An aspartate flanked by aromatic rings was the most distinctive residue of the binding site on this target, a haloacid dehalogenase from Paenibacillus. A helical minibinder of 67 residues was varied against that site, and each variant was compared with the parent sequence, meaning the best design up to that point. All structures and binding outcomes described here were computed, and none was measured.

Target sequence: MTVMPRQTILFDLDDTLVHCNKYFDIVIQQFLDTMMTWFAPWKLPAEDIRAVQVRIDIAGVQDNGFQSEHFPRSFIHTYEHFCTLTGRTPSVDETELLWKLGLSVYEFEIEPYPGMIDTLDRLRDEGHELFLYTGGEQVIQERKIAQMKLSDYFGERIFIRRHKTADALSSIVREQGFRIESTWMIGNSLRTDVIPALLSGLNAIYLKQANEWAFNIVDIDAEPNGAFETIEQLTDVPRVIRNWILTPR

Starting binder sequence: GLAELAEELRELLDNEEYEEASELMNSVVGHILTEDQREVFYDYFEGYGSYFNGHMFATFLEALAES

Predicted starting complex, target first:
């Protein structure tokens, strides 16, 4: 067994270790199908319904900051908008159905990405300290963590932050006393995982997801202080870290 | 303004000029949005994870221009 210098490894959760966007896609399509069915006489195009829903959702975030209830509420307000536009009589039963539909996005049985267990097991067996660092609302993220039993891997080493800014990450690094040269951020987002890590001087691994987002709009203009690698499979993480540690400098 | 930037972005996307669209979106987020508007952008997109595309960004700019 090769003795490896202990590393501190922070993992993003959503669409890095576990699926997330696919459940939003499913629920959004169900919403559009429901609206098109209920408003069939007016032949509302799906793209018009979606545009109104997005505008209403953004307005809610502008007014009150992000809250998980904005998503299901935007379904109801979109429905009300088209009821007013068409003259269709709003229904309490239909409103309740849309509320439950929107909330269902947070109620899916969460699925791990391929190789999540093998990757976490291997890194732990190599003696590394694993942290979970996830963005979003506390209650929603805690439900995912409990459902996936992630405390078996991370224990109490879990950070949930509303915004994964460079300042937020650098504060964690400072407060925990992480050694920058032996600390890694692993995630699927250039904007919220990789760039904050590079600006904090950390090593970073970008997990590039196929077809997740057609326009990853962030140029990486931060110079790496240490390692920066792009991978397409989570199971490559242990190899990238091992190769970096074992390469003479 | 932001409304004109949204129109420019939609034209780039409609013409499949994706590299230029990406450059425009990066410029808007990094250099044109106010700090308050940038906070809304991050809050919205971080709240929904990585579910986002260029047309949704154009809609986001239009919504900001209306406020």

At the outset, the binder's first two helices lay against the target loop around F215 and I217. Its third helix reached that aspartate, D57, and the target's R162, H163 and R191, while its fourth rested on the target helix bearing V54 and I58.

The first variant combined M25W, V29D and F60I. Binder M25 had touched target F215 and I217, V29 had touched I217, and F60 had rested on I58. The swaps were predicted to be tolerated, with no clear change, so the parent sequence stayed. W25 met target W213 and I217, D29 had no lasting partner, and I60 still covered I58, so small gains and losses may have cancelled.

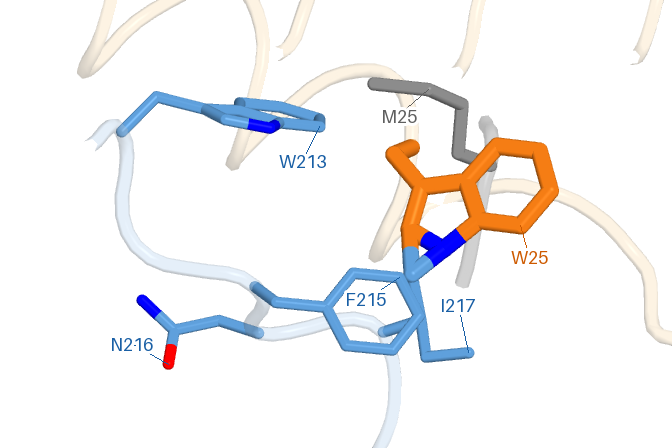
M25W is shown near target W213, F215 and I217, with the old side chain gray, the new one orange and target residues blue. Each close-up shows one of several predicted models, with close polar atoms joined by dashes; the text counts only contacts that most of the models share.

Y44E, Y48I and L64F came next. In the third helix, Y44 had lain on target D57 and I58, while Y48 sat among F24, F66 and F71 and hydrogen-bonded to D57 and the F71 backbone. Binder L64 had only grazed target Q62. This set was predicted to be damaging. The binder could not be placed reliably, leaving the new contacts unknown. Losing both rings and putting a carboxylate near D57 were plausible causes, but no swap was isolated.

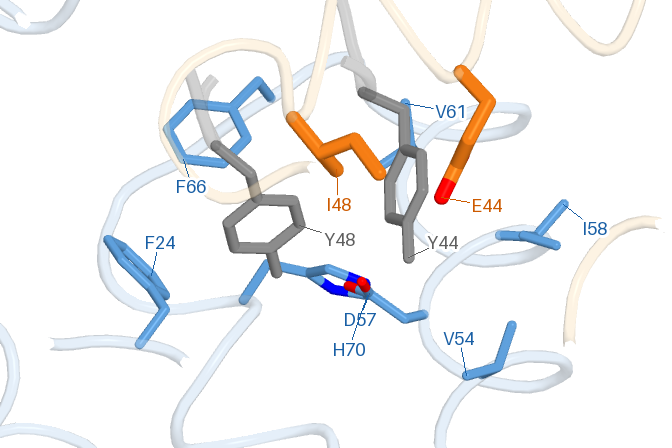
Y48I and Y44E are shown with target F24, D57, I58 and F66.

A63V enlarged a fourth-helix alanine that had scarcely reached target I58. The swap was predicted to be advantageous and entered the parent sequence. V63 packed against target R55 and I58, and binder T59 also gained contact with R55. The branched side chain probably filled space that a methyl group had left open.

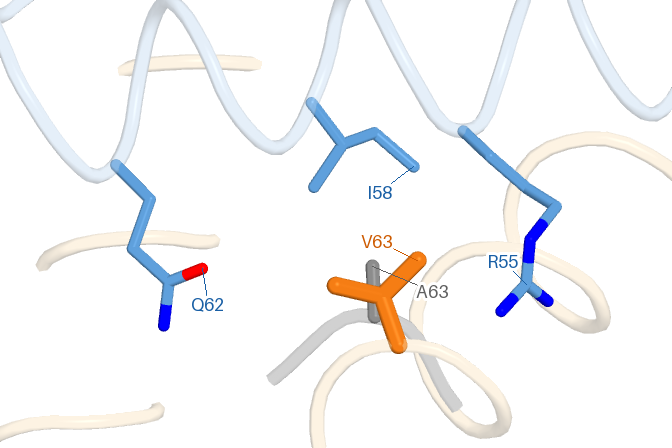
A63V is shown beside target R55, I58 and Q62.

F60I was then paired with E66R, altering the ring on target I58 and a glutamate that formed a salt bridge with target R55. Predicted to be damaging, the pair was dropped. I60 still touched I58, but R66 placed a positive charge close to R55. Repulsion was the likelier cause, since F60I had appeared in a tolerated variant.

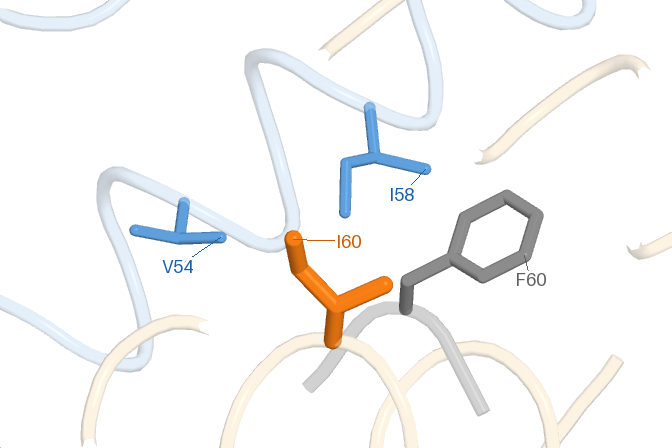
F60I is shown with target V54 and I58.

G30D and L64M changed a second-helix glycine without a regular partner and the leucine at the edge of target Q62. Together they were predicted to be advantageous, and both were kept. D30 formed a salt bridge with target R191, and the longer, flexible M64 settled against Q62. Either the charge pairing or the closer packing could have contributed.

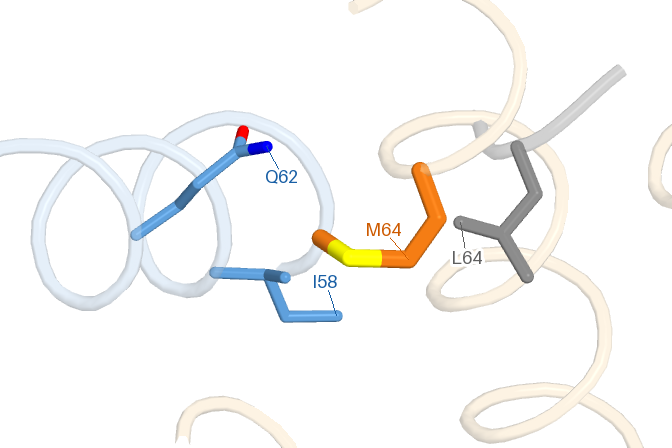
L64M is shown near target I58 and Q62.

D30P and F60Y replaced that new partner of target R191 and the phenylalanine on I58. The result was predicted to be damaging. Y60 retained the I58 contact, whereas P30 lost the salt bridge, and binder V29 and F41 also left R191. Proline may have disturbed the helix as well as removing the charge, though a cost from the tyrosine hydroxyl could not be excluded.

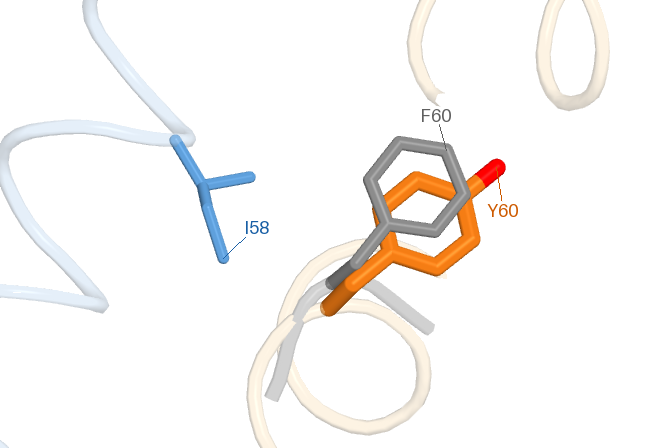
F60Y is shown against target I58.

E46V removed a third-helix glutamate that had lain against target H163, K164 and T192 and hydrogen-bonded to the K164 backbone. On its own, it was predicted to be damaging. V46 reached only T192, suggesting that this polar recess needed a longer side chain able to accept a hydrogen bond.

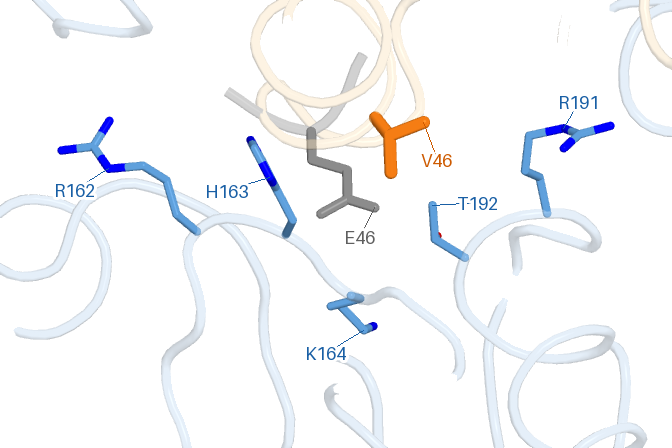
E46V is shown among target H163, K164 and T192.

Another variant carried D43W, G49K and V63Q. Binder D43 had paired with target R162 and hydrogen-bonded to H163, the loop residue G49 had brushed C20 and N21, and V63 had covered R55, I58 and A59. The combination was predicted to be damaging. W43 touched more of the target but gave up the salt bridge. K49 paired with target D12 yet approached the positive K164, and Q63 traded R55 and A59 for a hydrogen bond to Q62. The added contacts apparently did not repay the poorer charge matching and lost packing.

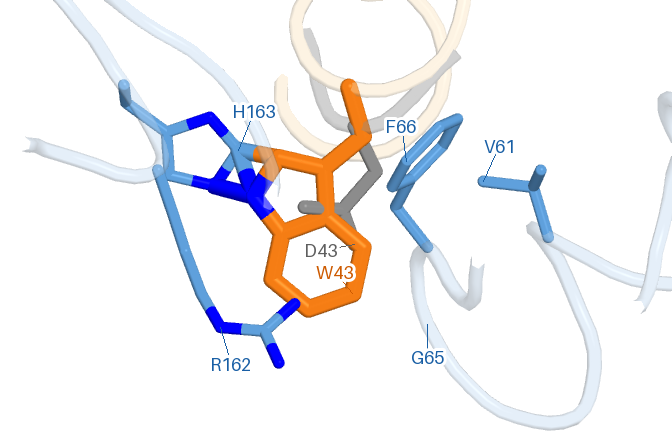
D43W is shown with target V61, F66, R162 and H163.

F45M, Y51V and M56E were tried together. Binder F45 had contacted target T192 and F215, Y51 had touched N21, and M56 had touched V54. All three were carried forward, as the variant was predicted to be advantageous. M45 only skimmed T192 and V51 had no stable contact, but E56 formed a salt bridge with target R50. Binder D43 and Y48 gained hydrogen bonds to the backbones of target F66 and F71, respectively, so the third helix may have seated better.

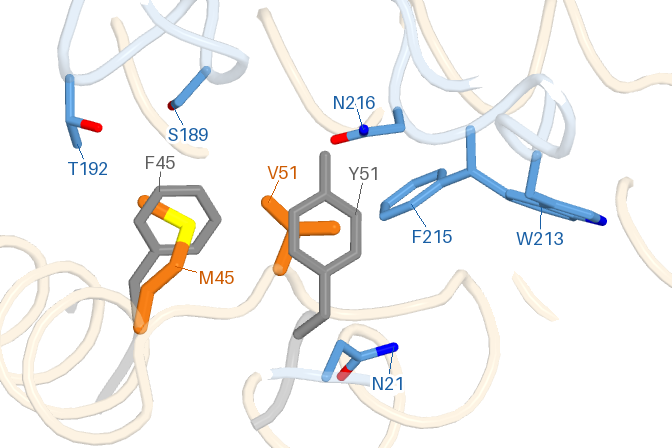
Y51V and F45M are shown with target N21, T192 and F215.

L13F, E46D and F57L altered a leucine then without a steady contact, the glutamate bonded to target K164, and a ring resting on target F215. This variant was predicted to be severely damaging. F13 and L57 both met target W213. The shorter D46 kept H163 but left K164 and T192 and paired with R191, which lost its contacts with binder V29, D30 and F41. Aspartate may have drawn the arginine away from those partners, although the other swaps could have shared the blame.

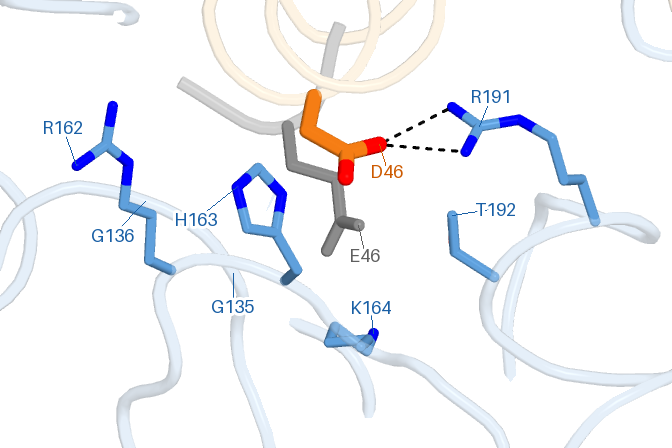
E46D is shown near target H163, K164, R191 and T192.

Y44M, E56Q and V63P replaced the tyrosine on target D57, I58 and V61, the partner of R50, and the valine on R55, I58 and A59. These swaps, too, were predicted to be severely damaging. M44 kept I58 and V61, Q56 touched R50 and V54 without a salt bridge, and P63 merely grazed Q62. The hydrogen bonds to the target's F66 and F71 backbones also disappeared. A proline within the fourth helix was a likely, though unproven, source of disruption.

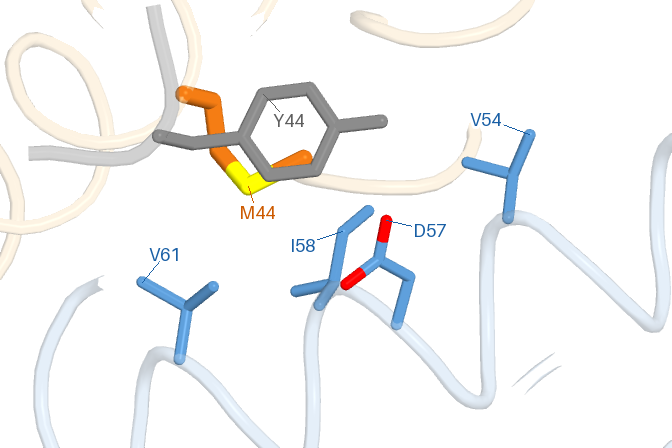
Y44M is shown with target V54, D57, I58 and V61.

M45F restored phenylalanine where methionine had lightly touched target T192. The reversal was predicted to be damaging, so M45 remained. F45 found no lasting contact, and binder D43 lost its bond to the target F66 backbone. This isolated a preference for methionine, perhaps for its flexibility, which its sparse contacts did not explain.

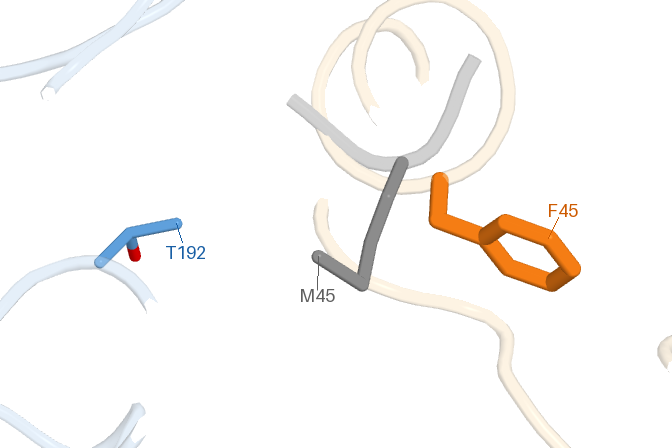
M45F is shown beside target T192.

S22D changed a second-helix serine that had hydrogen-bonded to the backbone of target I217. It was predicted to be tolerated but neutral, and was not kept. D22 lay against target A214 and I217, and binder N26 gained contact with F215, possibly offsetting the lost bond.

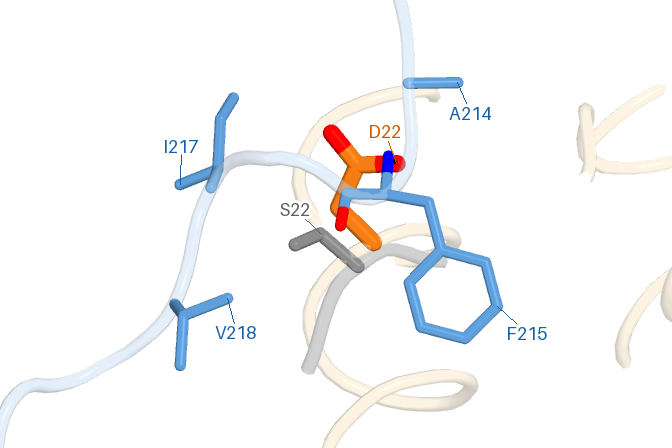
S22D is shown with target A214, F215 and I217.

V40F, G47W and Y48M all fell in the third helix. V40 had touched target Q62, G47 had skirted F66 and G136, and Y48 had occupied the aromatic pocket at D57. The trio was predicted to be damaging. F40 spread onto target I58 and V61, and W47 covered F66, G136 and E137, but M48 retained only F24 and F71 and made neither of the tyrosine's hydrogen bonds. Extra bulk nearby seemingly could not replace them.

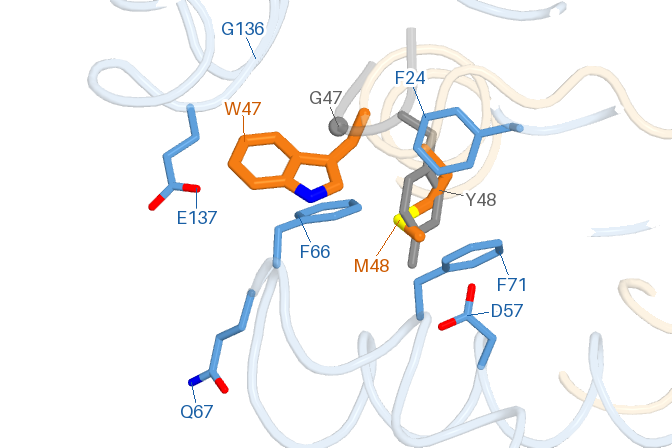
Y48M and G47W are shown among target F24, D57, F66, F71 and G136.

Y44M returned alongside V51Y and E56W. Binder Y44 had covered target D57, I58 and V61, V51 had lacked a partner, and E56 had paired with R50. The variant was predicted to be advantageous and became the parent sequence. M44 held all three contacts, Y51 packed against target N21 and bonded to it through its own backbone, and W56 lay across V54 and I58. Nonpolar burial may have outweighed the lost salt bridge, though no single swap could be credited. Methionine at 44 was evidently acceptable in this setting.

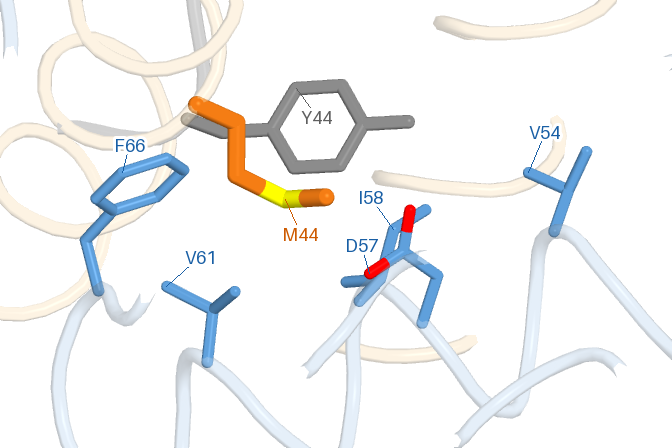
Y44M is shown near target D57, I58, V61 and F66.

M44S then shortened the side chain spanning target D57, I58 and V61. This single swap was predicted to be severely damaging. S44 hardly reached V61, and binder V63 lost contact with target A59. The small polar residue probably left a gap against the target helix, which new contacts at R191 and T192 did not offset.

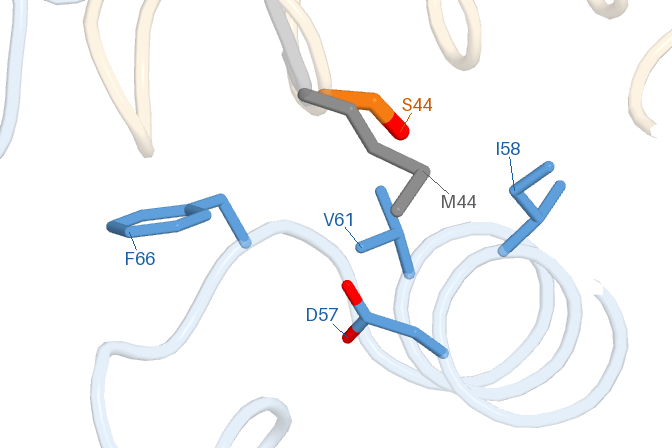
M44S is shown with target D57, I58 and V61.

The best design overall was therefore the variant that introduced Y44M, V51Y and E56W. It differed from the start by G30D, Y44M, F45M, M56W, A63V and L64M, position 51 having returned to tyrosine. Its predicted binding was far better than that of the start, and its interface was modelled with confidence.

Final binder sequence: GLAELAEELRELLDNEEYEEASELMNSVVDHILTEDQREVFYDMMEGYGSYFNGHWFATFLEVMAES

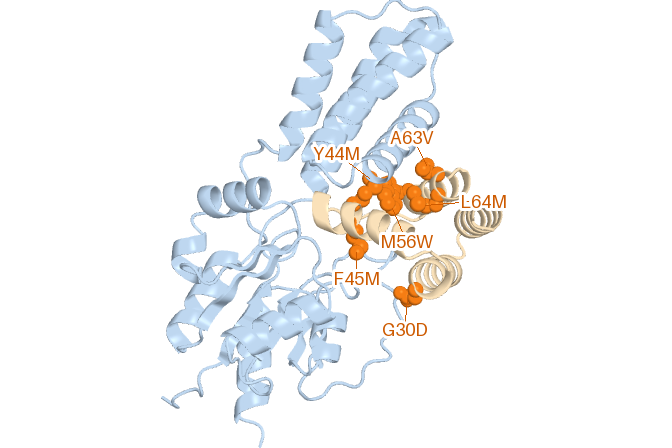
The final complex is shown with the target pale blue, the binder pale orange and the side chains that differ from the start as orange spheres.

Taken together, the predictions favored a binder that covered the target helix from V54 to Q62 with nonpolar side chains: a large one such as methionine or tyrosine at 44 and valine at 63, with W56 and M64 supported only in combination with other swaps. They favored keeping tyrosine at 48, whose ring suited the aromatic pocket while its hydroxyl could bond to target D57, and methionine over phenylalanine at 45. Toward the target's basic residues they favored acidic partners, with D30 facing R191, D43 facing R162, E66 facing R55 and a full-length glutamate at 46 reaching the K164 backbone. They disfavored serine at 44 and valine at 46 and, on the evidence of combined swaps, proline at helical positions 30 and 63 and positive charge beside target R55 or K164.